# Refining a minibinder against a cupin domain

The target is a cupin type-2 domain-containing protein from Actinomycetota: MTASTECTVFKYTQKETGRRKAAHVLCRSDIVFAAVQVVRSGGETNLHSHGKLDGFWFVLRGAARFYTTDDEVLAELSAEEGILIPRGYPYWFESVGSEVLELLQVEASVTQYDTVRGFGEDRTDYTPRTTRDSDVMVLKDEA

The starting design is a 90-residue minibinder: GLTYIIKVNLKGKSDKEIEDIIEDVKEWIEELEAEGTPDSRLQAKGLKVVLDVLIRYLNGEEPPDYGPGITVTVNSDEIVVKVREVRYYR

The two are predicted to dock like this:
Amino acid sequence: MTASTECTVFKYTQKETGRRKAAHVLCRSDIVFAAVQVVRSGGETNLHSHGKLDGFWFVLRGAARFYTTDDEVLAELSAEEGILIPRGYPYWFESVGSEVLELLQVEASVTQYDTVRGFGEDRTDYTPRTTRDSDVMVLKDEA
Amino acid sequence: GLTYIIKVNLKGKSDKEIEDIIEDVKEWIEELEAEGTPDSRLQAKGLKVVLDVLIRYLNGEEPPDYGPGITVTVNSDEIVVKVREVRYYR
Repeated sequence: MTASTECTVFKYTQKETGRRKAAHVLCRSDIVFAAVQVVRSGGETNLHSHGKLDGFWFVLRGAARFYTTDDEVLAELSAEEGILIPRGYPYWFESVGSEVLELLQVEASVTQYDTVRGFGEDRTDYTPRTTRDSDVMVLKDEA
Repeated sequence: GLTYIIKVNLKGKSDKEIEDIIEDVKEWIEELEAEGTPDSRLQAKGLKVVLDVLIRYLNGEEPPDYGPGITVTVNSDEIVVKVREVRYYR
């Protein structure tokens, strides 16, 4: 993927997926990735780190608890609060409270995005991945 | 009529990651079957097609024709399954 020469206009449009965790991609360039993660109970991530990107999470709705190794609490965040996770730093998070969690995810890569390898080569998993991420979307067609 | 479109991201996925998706889809089908509404049953029907397509994908097999109301598109980046409610008249 090469550097973009055009601006990309995007819109967050919620879609009903039925998943415990789903990602709604907003935009992507060779070094930036942005999405909204919609997270319910049971949609927590595993403990992991990214070796070649910094990222931040910003709560749009609901509440999240972020953890590091040994389940030590990094932060408890509600709407309009966020956390920057530097490269190499292990973390996981879960939805807390009664509202569904909506998190803005932004990642900035220190190298050009590798379309062949995707996220796998940069990512270190300290616990097994959860299988309820954004890879399957179920969309009701109202037409 | 009631219609669902199911999309599965395959881009950059290893066989292990696809096996993990298969296990997640199996659990999702069980949840939808337990709910038991016409809406949830159509979603489950669509996810059962996704499950078969994913298993065939790992085995290097082409998906078959799944019958009326079901369309399947498979490429290296994604699977798309469209499932619609079908009524039979006597």

In the starting model, the binder's first strand pairs with the target's C-terminal stretch, from Asp135 to Asp141, through backbone hydrogen bonds. Binder side chains rest against the target's Val136, Val138 and Leu139, while salt bridges reach its Arg19, Arg132, Asp135 and Lys140.

All structures and outcomes here come from computation, not from experiment. Each trial makes changes to the incumbent, the best binder so far, and is judged against it.

## Trial 1: Lys13Ile, Asp24Gln and Glu31Asp

Together, Lys13Ile, Asp24Gln and Glu31Asp are predicted to impair binding. In the incumbent, loop residue Lys13 pairs with the target's Asp135, and Asp24, on the first helix, with its Arg19 and Arg132. Glu31 has no steady partner. The variant cannot be placed reliably, so its contacts are unknown, but neutral side chains cannot form those salt bridges, which may explain the loss.

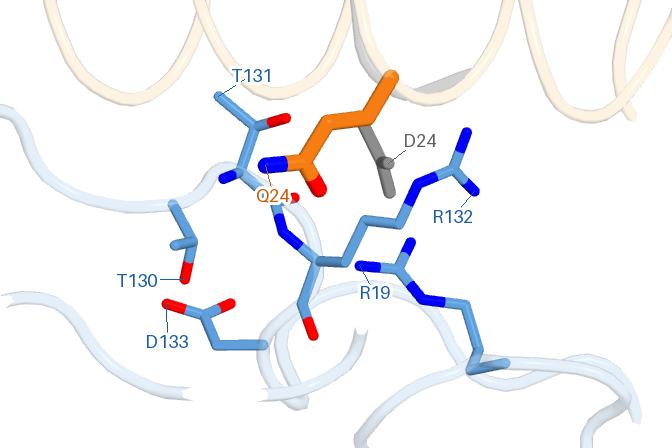
Asp24Gln on the earlier pose near target Arg19 and Arg132, with the old side chain gray, the new one orange and target residues blue. Here and below, any dashes link polar atoms that lie close in one sampled model; the text follows the consensus of the predictions, so the two can differ.

## Trial 2: Thr3Trp, Asp24Tyr and Asp39Glu

With Thr3Trp, Asp24Tyr and Asp39Glu, the design scores below the incumbent. Thr3 had paired its backbone with the target's Asp141, and Asp39, on the second helix, had bridged to target Lys140. No dependable binding mode emerges. Position 24 again loses its charge beside the target's arginines, though the bulky tryptophan or the longer acid could also contribute.

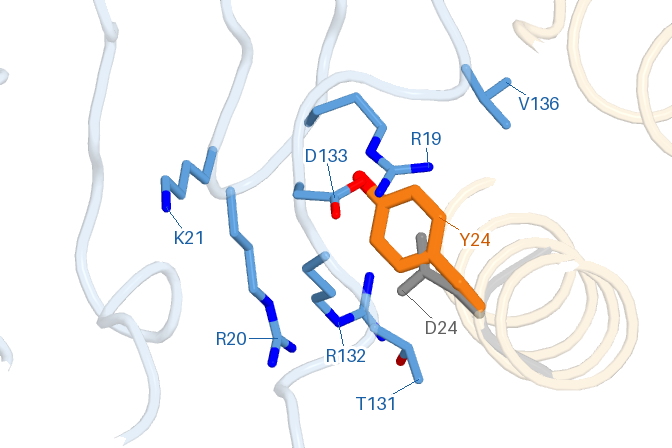
Asp24Tyr, superimposed on the earlier pose, near target Arg19, Arg132 and Asp133.

## Trial 3: Ile6Val and Asp20Asn

Ile6Val and Asp20Asn are predicted to be tolerated, with no clear gain, so the incumbent stays. In the first strand, valine meets the target's Val138 as isoleucine did, plausibly because both are β-branched and hydrophobic. Position 20 has no lasting contact either way. The binder shifts, and its Ala34 gains a backbone hydrogen bond to target Arg28.

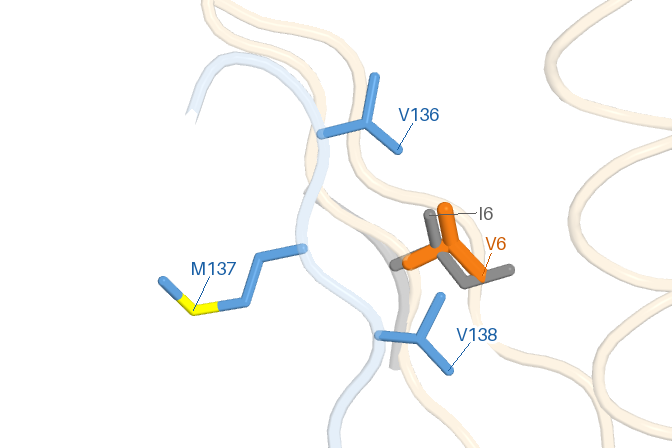
Ile6Val beside target Val136, Met137 and Val138, with the old binder laid onto the new pose.

## Trial 4: Glu17Thr and Glu31Ala

The pair Glu17Thr and Glu31Ala is expected to hurt. Neither glutamate, both on the first helix, holds a steady target contact, and the variant's placement is uncertain, so contacts do not explain the result. Removing negative charge from a helix that lies near target arginines is one possible cause.

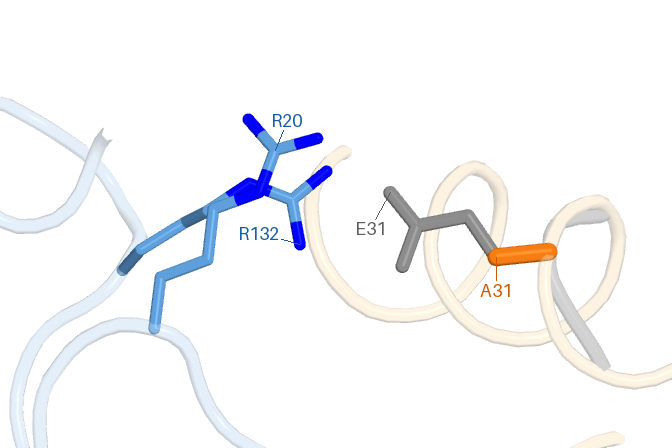
Glu31Ala, overlaid on the earlier pose, with target Arg20 and Arg132.

## Trial 5: Ile21Lys, Trp28Phe and Pro38Phe

With Ile21Lys, Trp28Phe and Pro38Phe, the modelled interface improves, and this variant becomes the incumbent. The binder's Ile21 had only rested against the target's Asp135; lysine keeps that contact and forms salt bridges to both Asp133 and Asp135, a natural match for this acidic loop. On the same helix, Trp28 had lain against target Val136 and Val138, whereas the smaller Phe28 sits against Arg129, Thr130 and Val138. On the second helix, Phe38 grazes the target's Arg117, Gly118 and Phe119, where proline had no steady contact.

The whole binder also shifts. Its Leu2 reaches target Lys140, its Asn9 gains a hydrogen bond to Asp135, and its Asp24 ends up near the like-charged Asp133. No single change can claim the gain.

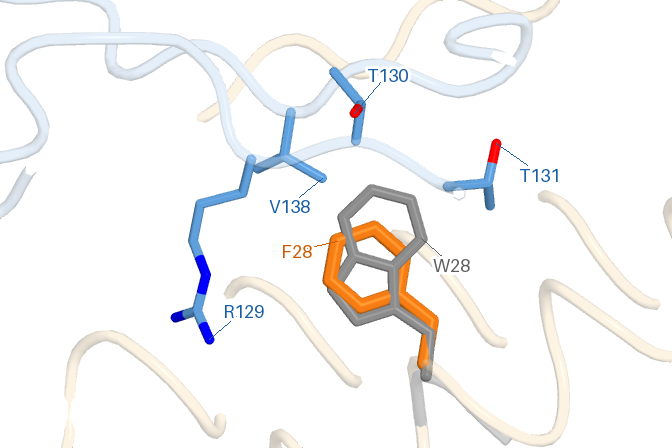
Trp28Phe near target Arg129, Thr130 and Val138, with the old binder laid onto the new pose.

## Trial 6: Phe28Arg and Glu30Lys

Phe28Arg with Glu30Lys is predicted to be severely damaging, and the model finds no convincing placement. Arginine replaces the ring that sat against the target's Arg129, Thr130 and Val138, while lysine reverses the charge that paired with its Arg19. Both put positive charge near a target arginine, so repulsion may add to the lost packing.

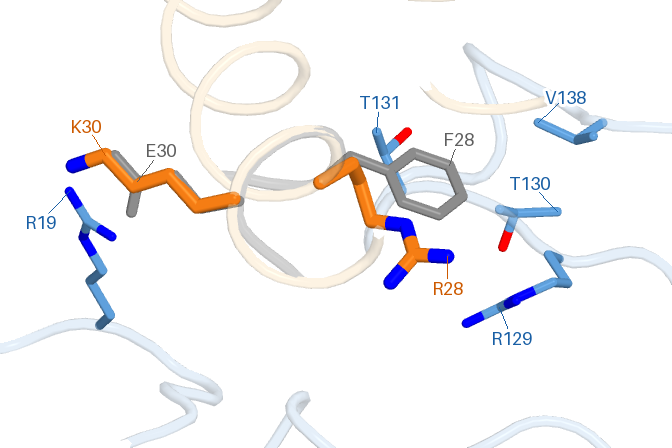
Phe28Arg and Glu30Lys on the earlier pose, near target Arg19, Arg129 and Val138.

## Trial 7: Lys13Met and Phe28Gln

Under Lys13Met and Phe28Gln, the modelled interface deteriorates sharply, leaving no trustworthy pose. Methionine cannot keep Lys13's salt bridge to the target's Asp135. Glutamine is neutral, so if position 28 is responsible, the missing aromatic ring fits this trial and the previous one better than repulsion alone does.

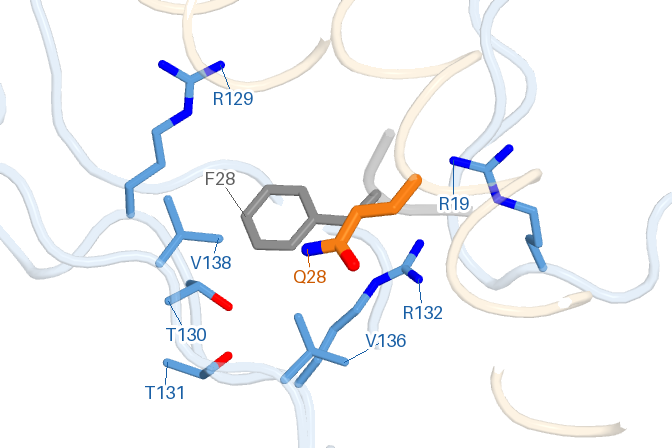
Phe28Gln with target Arg129, Thr130, Val136 and Val138.

## Trial 8: Gly1Met and Lys7Arg

Gly1Met and Lys7Arg together are expected to help, and both are carried forward. The binder's first residue makes no lasting contact before or after. Arg7 keeps the strand's backbone hydrogen bond to the target's Met137 but gives up lysine's packing against Leu139, and the binder's Asp39 loses its bridge to Lys140. The contacts offer no explanation for this gain.

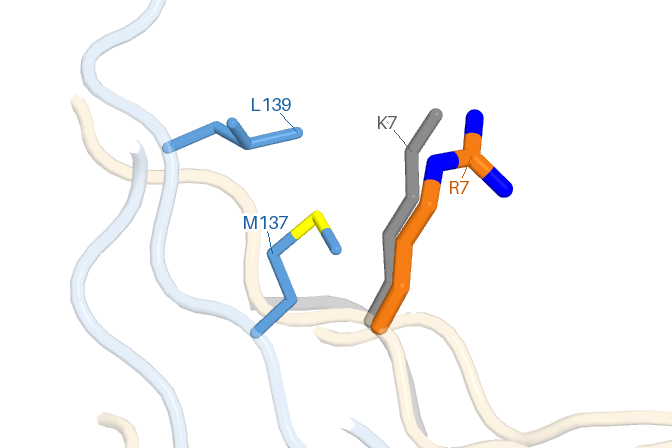
Lys7Arg beside target Met137 and Leu139.

## Trial 9: Thr37Lys

On its own, Thr37Lys is predicted to improve binding, and it joins the incumbent. In the loop between the binder's helices, threonine had rested against the target's Glu121. Lysine instead lies along target Phe119 and Gly120 and forms a salt bridge with Glu107. Its long aliphatic stem and charged tip appear to suit a site with a surface to cover and an acid within reach.

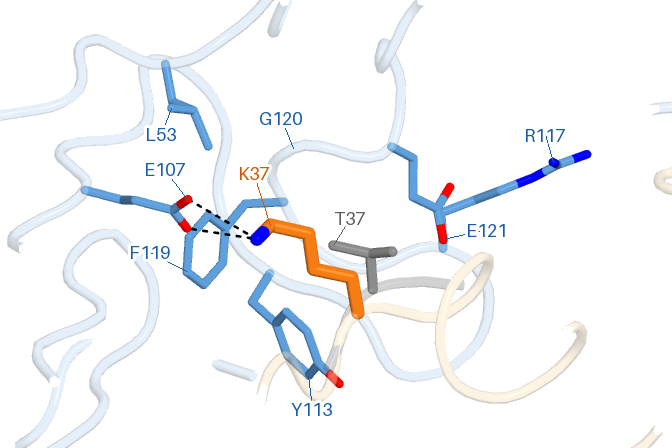
Thr37Lys among target Glu107, Phe119, Gly120 and Glu121.

## Trial 10: Tyr4Ile and Asp39Asn

The variant with Tyr4Ile and Asp39Asn scores far below the incumbent. Tyr4, in the first strand, had spanned the target's Val138 and Lys140; isoleucine merely brushes Leu139. The binder's Leu2 also loses Lys140, and its Ile6 and Leu47 lose Val138. New contacts from binder Ile5 to Leu139 and Gln43 to Arg129 evidently do not compensate. Position 39 only skims target Glu121 and Arg123 either way, so losing the tyrosine is the likelier cause.

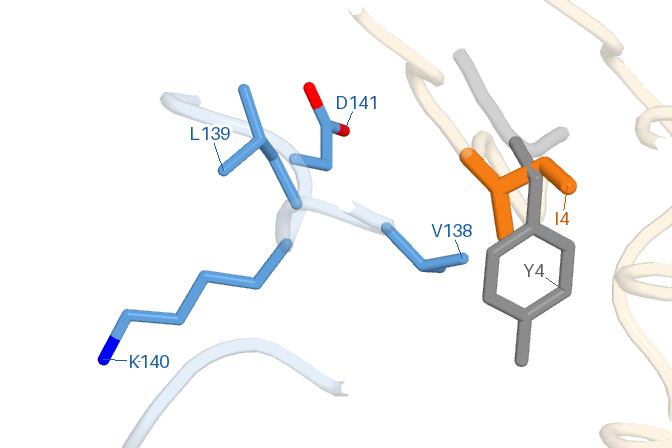
Tyr4Ile beside target Val138, Leu139 and Lys140.

## Trial 11: Val8Leu, Phe38Tyr and Asp39Glu

Combining Val8Leu, Phe38Tyr and Asp39Glu is predicted to impair binding. Leu8 meets the target's Val136 as valine did, but the binder's Lys21 and Val25 lose that contact, perhaps crowded out, while Phe28 gains it. Tyr38 keeps target Arg117 and trades Glu121 for Phe119, adding a backbone hydrogen bond there. Glu39 hydrogen-bonds to the backbone of target Asp122, yet both it and the binder's Glu35 now lie close to Glu121. That cluster of negative charge may outweigh the new bonds.

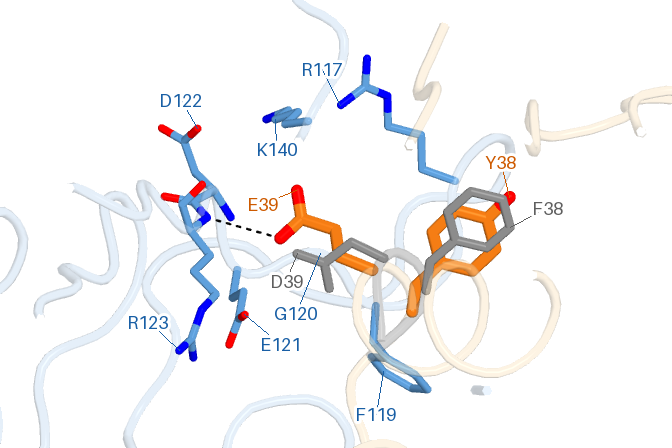
Phe38Tyr and Asp39Glu near target Arg117, Phe119, Glu121 and Asp122.

## Trial 12: Glu27Asn, Phe28Arg and Glu30Met

Glu27Asn, Phe28Arg and Glu30Met are expected to hurt badly, and the complex cannot be modelled with confidence. The binder's Glu27 had leaned on the target's Arg19, and Glu30 had formed a salt bridge with it. Both charges go, along with Phe28's ring. Every replacement of Phe28 has accompanied a large predicted loss, though always alongside a lost salt bridge.

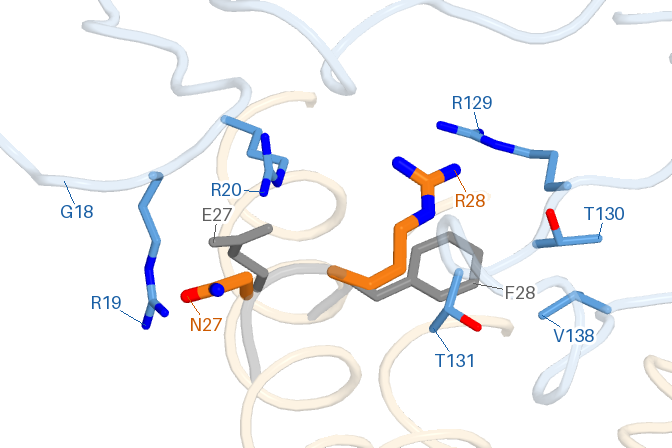
Phe28Arg and Glu27Asn, set on the earlier pose, near target Arg19, Arg129 and Val138.

## Trial 13: Arg7Asp, Glu31Arg and Lys37Arg

With Arg7Asp, Glu31Arg and Lys37Arg, the modelled interface deteriorates greatly and the binder's position becomes uncertain. Glu31, without a partner at the start, now bridges to the target's Lys21 and Arg129, so arginine there would probably be repelled. Aspartate is also a poor strand former, which could disturb position 7's pairing with target Met137. Arg37 keeps the charge that served target Glu107, but its own effect cannot be separated.

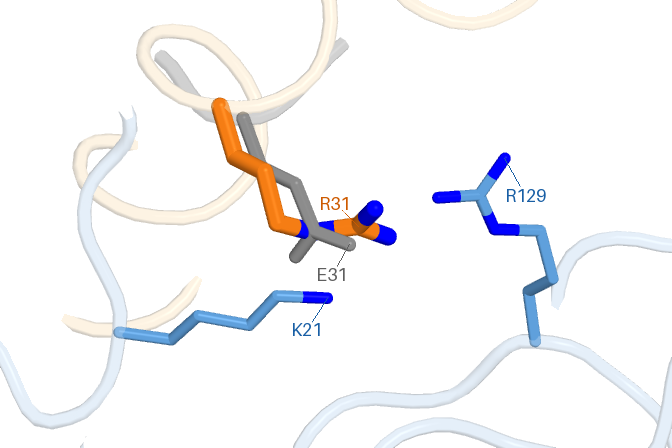
Glu31Arg, placed on the earlier pose, with target Lys21 and Arg129.

## Trial 14: Asn9Tyr and Ala34Trp

Asn9Tyr with Ala34Trp scores below the incumbent. Tyr9 retains the backbone pairing and packing with the target's Asp135 but loses asparagine's additional hydrogen bond. On the first helix, Trp34 preserves the backbone bond to target Arg28 and adds packing against the target's Ala23, Phe33 and Gln37. The lost bond may outweigh the added surface, or the tryptophan may fit poorly.

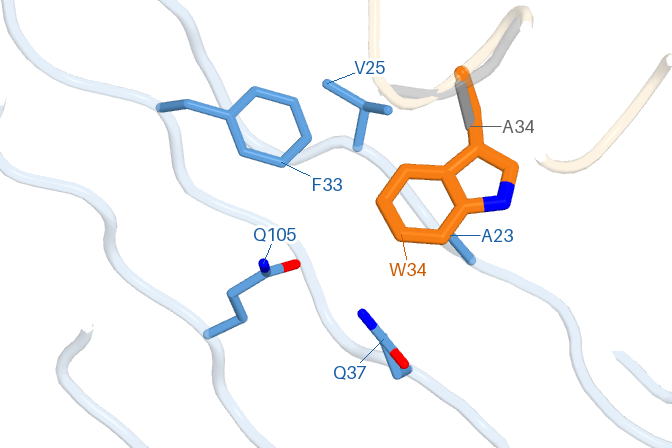
Ala34Trp near target Ala23, Phe33 and Gln37.

## Trial 15: Arg41Glu, Gln43Trp and Leu47Trp

Arg41Glu, Gln43Trp and Leu47Trp, all on the second helix, are predicted to be highly damaging. Arg41 had made only glancing contact with the target's Tyr113, whereas Gln43 and Leu47 both sat against its Val138. The variant has no reliable pose. Two tryptophans could overfill the space around that valine, although the charge reversal may matter too.

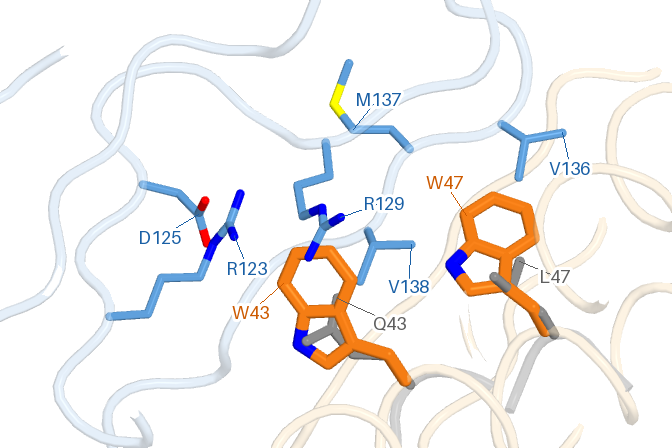
Gln43Trp and Leu47Trp, mapped onto the earlier pose, near target Arg129, Val136 and Val138.

## Trial 16: Leu2Phe and Tyr4Pro

Leu2Phe and Tyr4Pro are predicted to impair binding severely. Phe2 hardly reaches the target's Lys140, which leucine had packed against. Pro4 gives up Val138 and Lys140 for a faint contact with Leu139, and the binder's Leu47 loses Val138, as it did with Tyr4Ile. Proline lacks both the aromatic ring and a backbone NH, so it probably unsettles the strand as well.

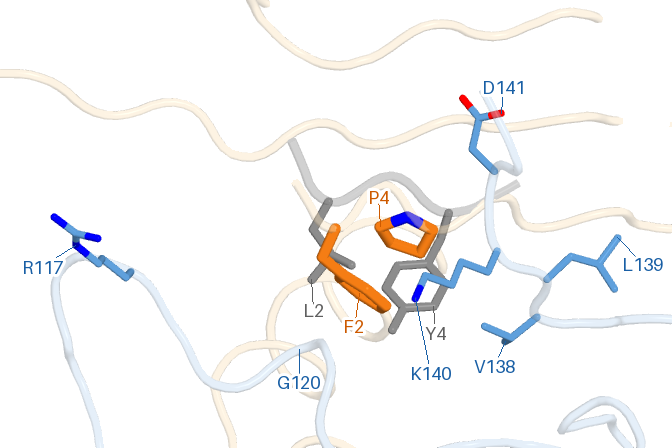
Tyr4Pro and Leu2Phe near target Val138, Leu139 and Lys140.

## Trial 17: Tyr4Trp and Asp39Tyr

The design carrying Tyr4Trp and Asp39Tyr scores far below the incumbent. Trp4 lies against the target's Leu139 and Lys140 but misses Val138. Tyr39 packs against target Arg123, which aspartate only skimmed, and the binder's Arg41 gains a hydrogen bond to the backbone of Val116. Every replacement for Tyr4 loses Val138, suggesting that its particular fit matters more than aromaticity, though none is tested alone.

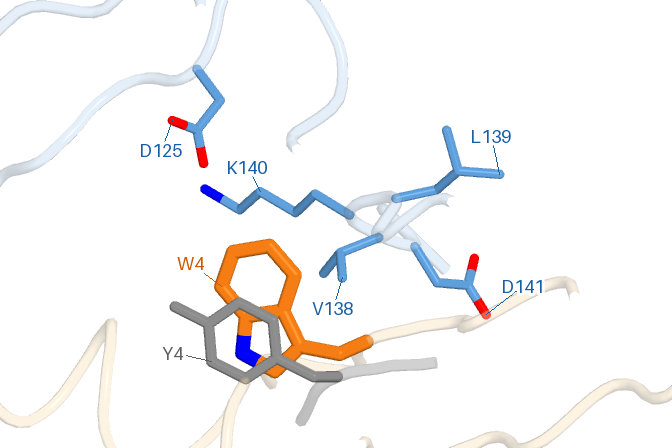
Tyr4Trp beside target Val138, Leu139 and Lys140.

## The final design

The best design overall is the incumbent from trial 9: MLTYIIRVNLKGKSDKEIEDKIEDVKEFIEELEAEGKFDSRLQAKGLKVVLDVLIRYLNGEEPPDYGPGITVTVNSDEIVVKVREVRYYR

It carries Gly1Met, Lys7Arg, Ile21Lys, Trp28Phe, Thr37Lys and Pro38Phe. Its interface is modelled with confidence, and its predicted binding is far better than that of the start.

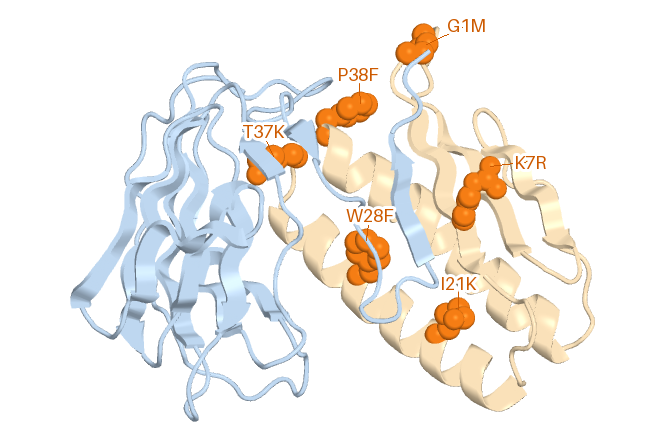
The final complex, with the target pale blue, the binder pale orange and side chains that differ from the start as orange spheres.

## What this target wants from a binder

The predictions favor a binder strand that pairs with the target from Asp135 to Asp141, through the backbone of binder positions 3, 5, 7 and 9, with asparagine at 9 adding a further hydrogen bond. The target's Val138 appears to be the hydrophobic center, surrounded by the binder's Tyr4, Ile6, Phe28, Gln43 and Leu47. Tyrosine is preferred at 4 and an aromatic ring at 28, while valine is tolerated at 6. Binder Val8 and Val25 cover target Val136, and Phe38 rests on Arg117 and Glu121.

Around this core, the models favor complementary charges. Lysines at binder positions 13 and 21 serve the target's Asp133 and Asp135 loop, and lysine at 37, the only gain traced to a single change, reaches Glu107. Binder glutamates at 30, 31 and 35 meet the target's basic patch of Arg19, Lys21 and Arg129.

Although the evidence comes from combined changes, the predictions argue against replacing Tyr4, putting polar residues at 28, crowding Val138 with tryptophans, reversing the charges at 30 and 31, or bringing acids close to target Glu121. They also show that extra contacts alone need not improve modelled binding.